Biochemist: The target is a DUF2488 family protein from an unclassified Synechococcus: MDTYYFVAASERFLTEEEPLEEVLRERARDYSEKGKTIDFWLVRQPRFLDCDELTDQTKAVPRPAAAVISTDSTFIDFMKLRLEYVLKGSFNAPSAAVPDPLASNQTT

The starting nanobody, numbered sequentially along its chain, is: EVQLVESGGGVVQPGGSLRLSCAASGSTIRGKVLAWYRQAPGKQRELVALINTDGAAYSADSVKGRFTISRVNAKDTVYLQMNSLRPEDTALYYCYMQAKRLIFVDVYWGQGTLVTVSS

Backbone model:
């Protein structure tokens, strides 16, 4: 079981209105150059947002939502400062409530 | 392209058993997360069971002890063994596969196979 940190907002904000994909791809390239294993992900309609333990926190996030999820808390703190209008939080996984931290509710 | 095709659904009596299969094509299942979801009429689609890349399995409380998810990577197939079936297990059962693509997560759904538990 590990701790995962996240920033969450509407899917449109995170995937269309911000140049976030290029930022994340640049970070992934830096990881590759340094031989580091990817520990951050952009997930559309992440299932963890709807688990009972988080619903009070996440209900204000417009649906459909998206999240940047990572085990690196410093990176997520940086993302919160950069993005300004996102919800920051954390959860533990795998667990009965969240068996897969990266699970998505996308139907398409 | 990637396709998931479920089979094994049918009509059974309460207390009976069924084994669902989901065959993947256009992709292997090795290194990917697999799951079964179900949707009963008038209800939301719900997770039934999930199996991680390392074989660790999780089941919803409503089916724990009765349903077992398994995977055979060499056949690109995931299974759901359903025992002690109850009328409330009646639903359309969907196969789900999740794949990482660098920083992205791609998801795939099958078309569903119908399970009816009744006399």

Structural biologist: Both structures and binding effects are computed, not measured, and may be mistaken.

Biochemist: The binder's V33, in CDR1, grazes target D100. Summarise the binding consequence of V33I.

Structural biologist: Essentially unaltered predicted binding. Isoleucine also just brushes D100, so the extra carbon seems to add little. Valine stays.

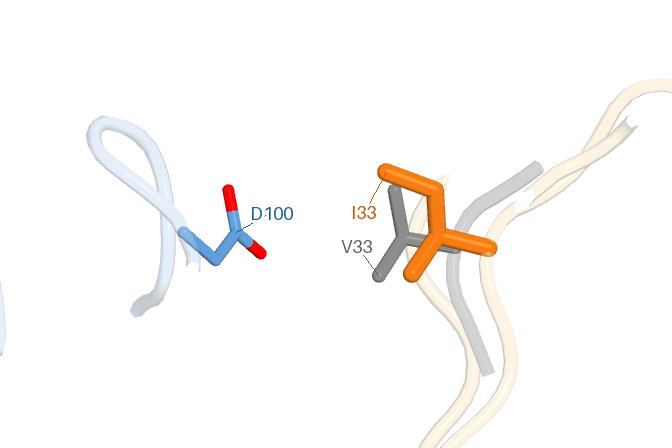
V33I beside target D100, with the old side chain gray, the new one orange and target residues blue. These views use one predicted model apiece and draw its polar contacts as dashes; the description keeps to bonds found in a majority of the models.

Biochemist: F104, in the binder's CDR3, rests against the target's helical E21 and R25. Give me a call on F104S: keep, cut, or indifferent?

Structural biologist: Cut; predicted binding worsens sharply. No reliable pose emerges. Serine is probably too small and polar to cover those side chains' hydrocarbon stems.

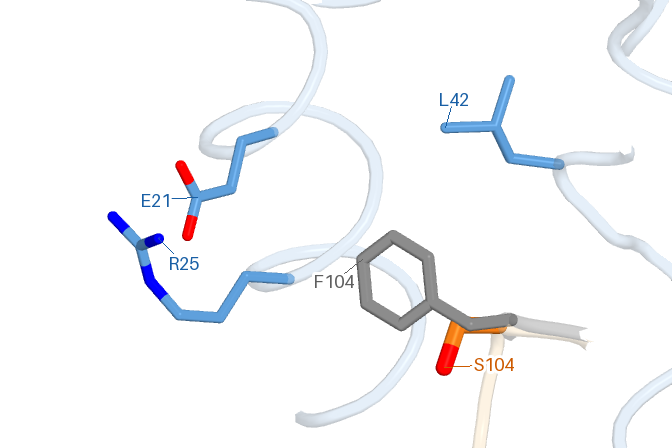
F104S with target E21, R25 and L42.

Biochemist: Does binding survive F104G, at that same contact, intact?

Structural biologist: No, it is predicted to weaken greatly, again without a trustworthy pose. Glycine offers no packing surface and may loosen the loop.

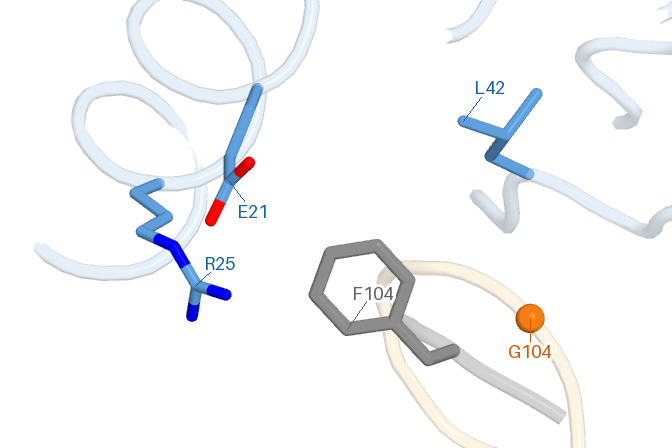
F104G with target E21, R25 and L42.

Biochemist: The binder's Y96, in CDR3, hydrogen-bonds to the backbone of target S104. What's the outcome of Y96T?

Structural biologist: A predicted reduction. Threonine makes no lasting contact, presumably because its hydroxyl cannot reach. The binder's Q98 also shifts its backbone hydrogen bonding from target A103 to target L102 and S104.

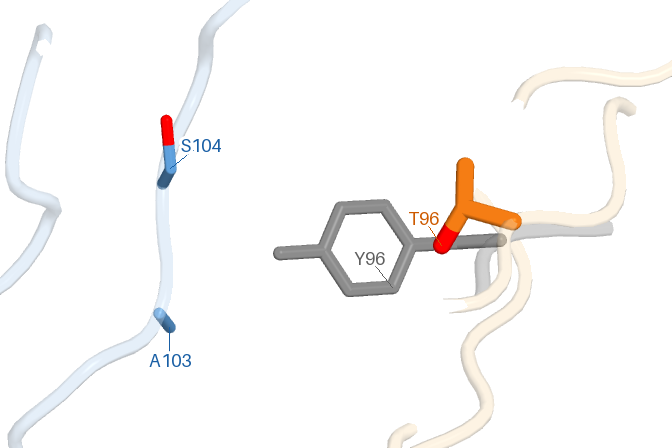
Y96T with target A103 and S104.

Biochemist: The binder's R101, in CDR3, sits near another positive charge, target R25. Describe the change in predicted affinity from R101I.

Structural biologist: It falls steeply, and the placement becomes uncertain. The contacts don't explain this, since removing a repulsion should help. Perhaps a branched, oily residue suits this part of the loop poorly.

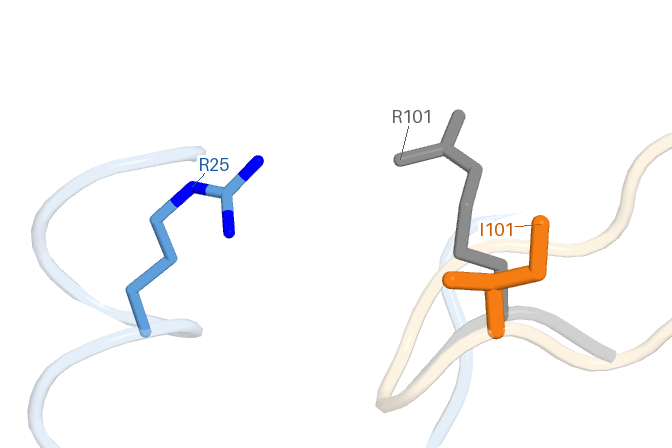
R101I with target R25.

Biochemist: The binder's L102, in CDR3, lies against target A28 and I38. Summarise the consequence of L102H.

Structural biologist: Reduced binding is predicted. Histidine keeps A28 but loses I38, although the binder's I103 picks up target R25. A flat, polar ring probably fits this nonpolar patch less well.

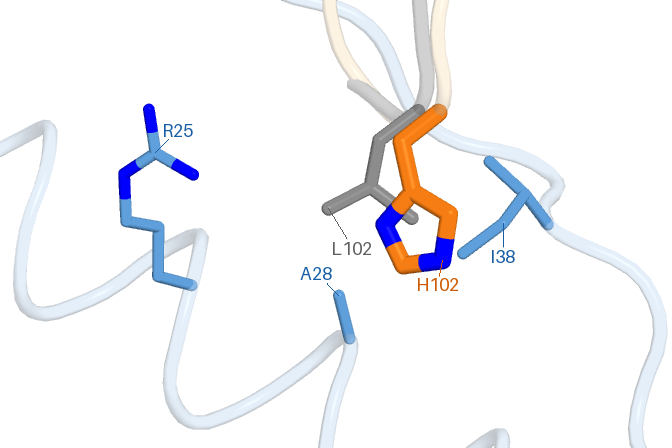
L102H with target R25, A28 and I38.

Biochemist: Back to the binder's F104, against target E21 and R25. Keep or cut F104L?

Structural biologist: Keep; predicted binding improves, making this the running best. Leucine retains E21 and trades R25 for L42 on a target strand. It is hydrophobic like phenylalanine, but its branched shape may fit better between helix and strand.

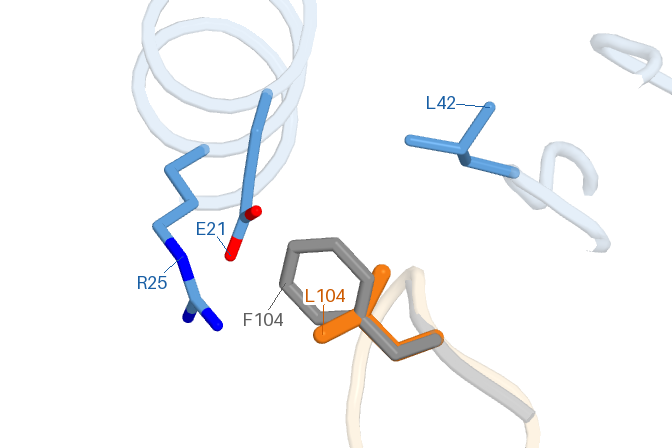
F104L with target E21, R25 and L42.

Biochemist: That leucine now touches target E21 and L42. Does binding survive L104Q?

Structural biologist: No, it weakens markedly in the prediction, with no dependable pose. Glutamine is roughly leucine's size, so bulk alone seems insufficient: this position appears to need a sizeable nonpolar group.

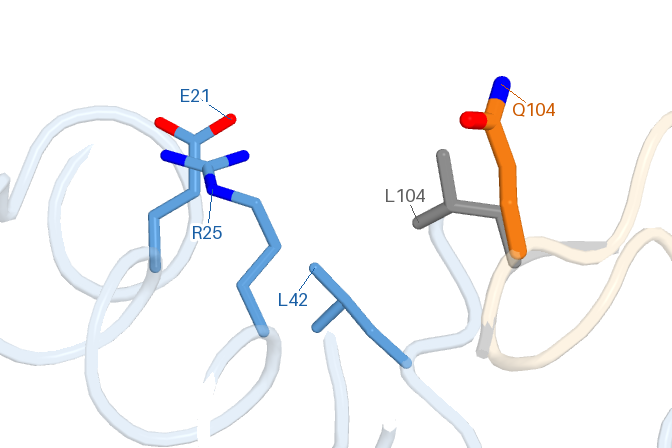
L104Q with target E21, R25 and L42.

Biochemist: The binder's A56, in CDR2, has no stable contact with the target. What's the outcome of A56E?

Structural biologist: A large predicted improvement, and it joins F104L in the running best. Glutamate makes no stable contact either, so the contacts leave the gain unexplained. An effect on loop shape or overall charge is only a guess.

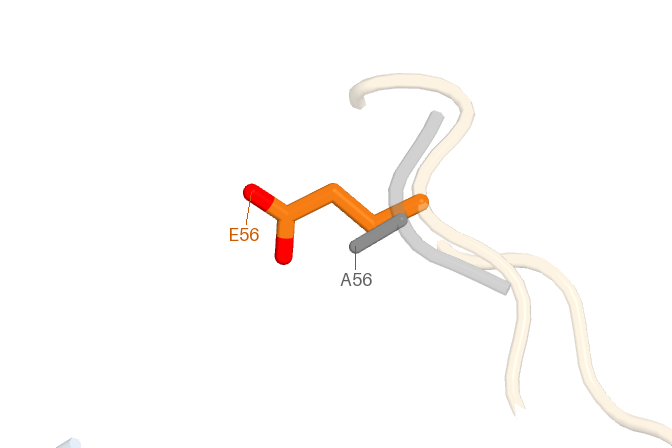
A56E, with no target residue close enough to draw.

Biochemist: The binder's Q98, in CDR3, hydrogen-bonds to target D100. How does predicted affinity change with Q98R?

Structural biologist: It rises, and the substitution is carried forward. Arginine forms a salt bridge with D100 and lies against target L102, plausibly pairing charges with its tip while packing with its stem. The binder's Y58 and V105 also gain contacts with target S95 and V43, respectively.

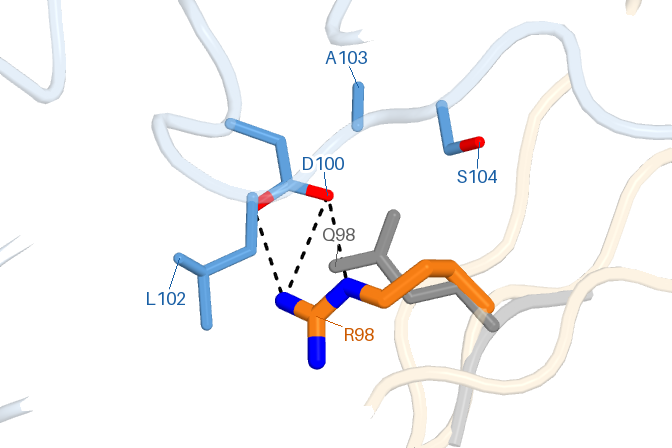
Q98R with target D100, L102, A103 and S104.

Biochemist: The binder's V107, in CDR3, touches target S104 and Q106. Summarise the consequence of V107S.

Structural biologist: Greatly reduced predicted binding. Serine keeps S104 and gains backbone hydrogen bonds with target T108, but loses Q106. Other contacts reshuffle, and the binder's W109 loses its hydrogen bond to the Q106 backbone. Valine's packing may hold the target's tail in a way the new bonds cannot replace.

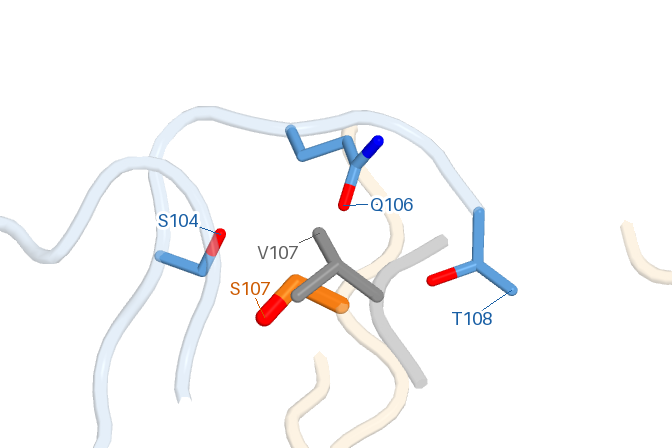
V107S with target S104, Q106 and T108.

Biochemist: In the running best, the binder's V33 rests on target D100. Your call on V33Y?

Structural biologist: Cut; predicted binding is much worse. Tyrosine still touches D100, but the binder's Y58 loses target S95 and P99, and its V107 loses target Q106. There was room for isoleucine, but a ring may push the target's loop away.

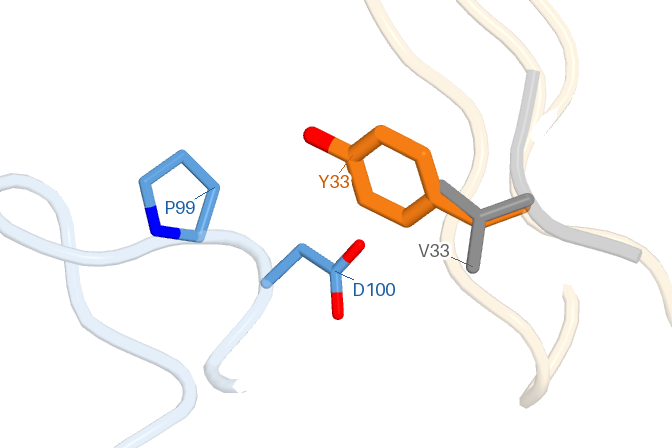
V33Y with target P99 and D100.

Biochemist: The binder's I103, in CDR3, nestles among target L24, R25, I38 and F40, and pairs backbones with L42. Does binding survive I103R?

Structural biologist: No, it is predicted to weaken severely, leaving no credible pose. Arginine would probably bury a charge in a largely hydrophobic pocket, next to the positive R25.

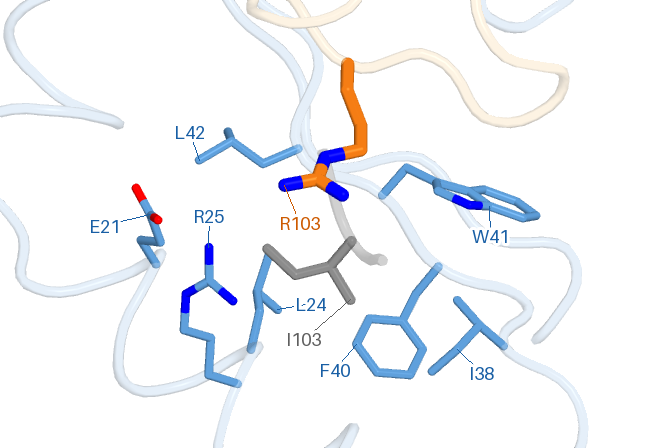
I103R laid onto the earlier design's pose, with target E21, L24, R25, I38, F40, W41 and L42.

Biochemist: The binder's Y108, in CDR3, only skims target T108. What's the outcome of Y108F?

Structural biologist: No meaningful predicted shift. The faint contact disappears, suggesting the hydroxyl contributes little. Tyrosine stays.

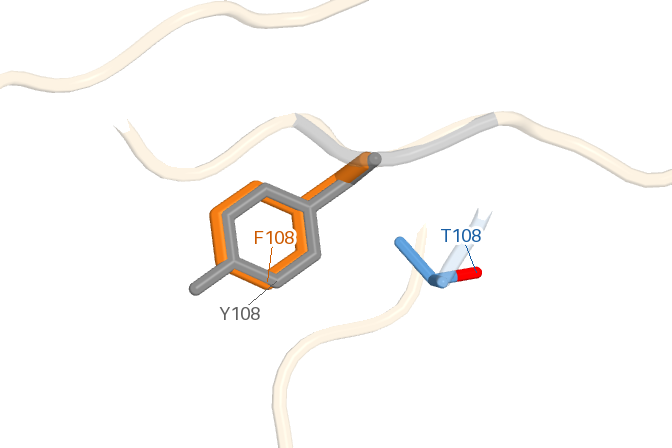
Y108F with target T108.

Biochemist: And how does predicted affinity change when Y108R replaces that same lightly touching tyrosine?

Structural biologist: It drops sharply, with no convincing pose. So faint a contact cannot explain that. Since phenylalanine is tolerated, the ring may support the binder's own loop, or a positive charge may be unwelcome here.

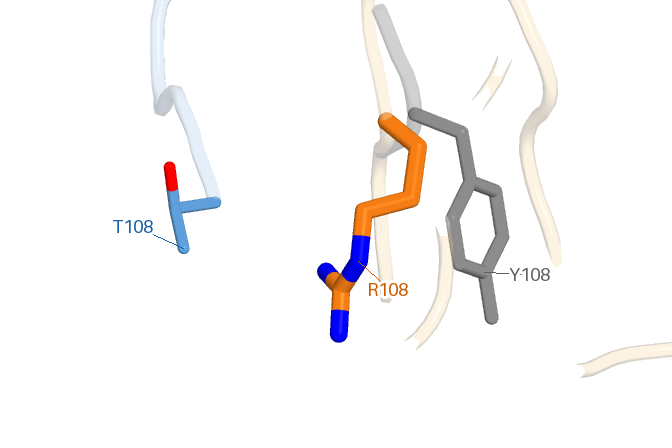
Y108R with target T108.

Biochemist: The binder's L50, in CDR2, sits against target P99. Summarise the consequence of L50Y.

Structural biologist: Reduced predicted binding. Tyrosine keeps P99 and adds target D100, so lost contacts are not the explanation. The ring may crowd the aspartate that pairs with the binder's R98.

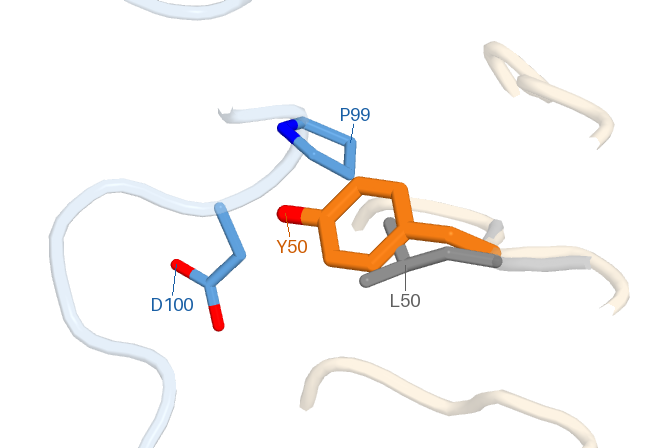
L50Y with target P99 and D100.

Biochemist: Which design is best overall?

Structural biologist: The variant combining F104L, A56E and Q98R, predicted to bind far better than the start, with a confidently modelled interface: EVQLVESGGGVVQPGGSLRLSCAASGSTIRGKVLAWYRQAPGKQRELVALINTDGEAYSADSVKGRFTISRVNAKDTVYLQMNSLRPEDTALYYCYMRAKRLILVDVYWGQGTLVTVSS

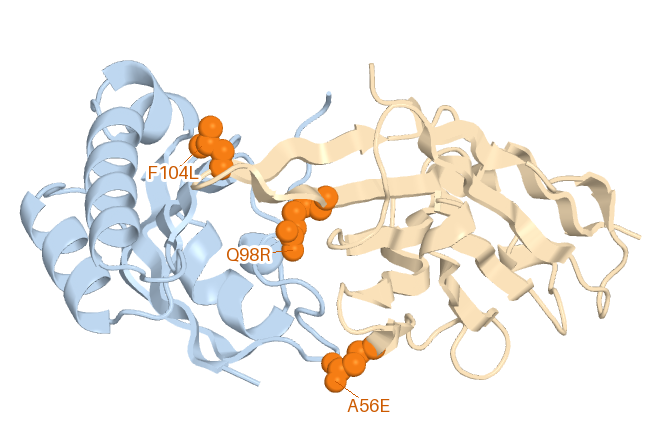
The final complex, target pale blue and binder pale orange, with side chains that differ from the start as orange spheres.

Biochemist: What does this target want from a binder?

Structural biologist: The predictions favor a hydrophobic CDR3 stretch against the target's helix and strands: leucine at binder position 102 for target A28 and I38, isoleucine at 103 for the pocket around L24 and F40, and leucine at 104 for E21 and L42.

Along the target's tail, they favor binder R98 pairing with D100, a long hydrogen-bonding side chain like Y96 reaching the S104 backbone, and nonpolar V107 against Q106. Compact aliphatic residues at binder positions 33 and 50 suit target D100 and P99. They also favor E56, R101 and an aromatic ring at 108 in the binder, for reasons the contacts don't reveal.

The substitutions to avoid, by these predictions, put polar or charged side chains at binder positions 102 to 104, tiny ones at 104 or 107, or tyrosine at 33 or 50. Extra contacts alone do not guarantee better predicted binding.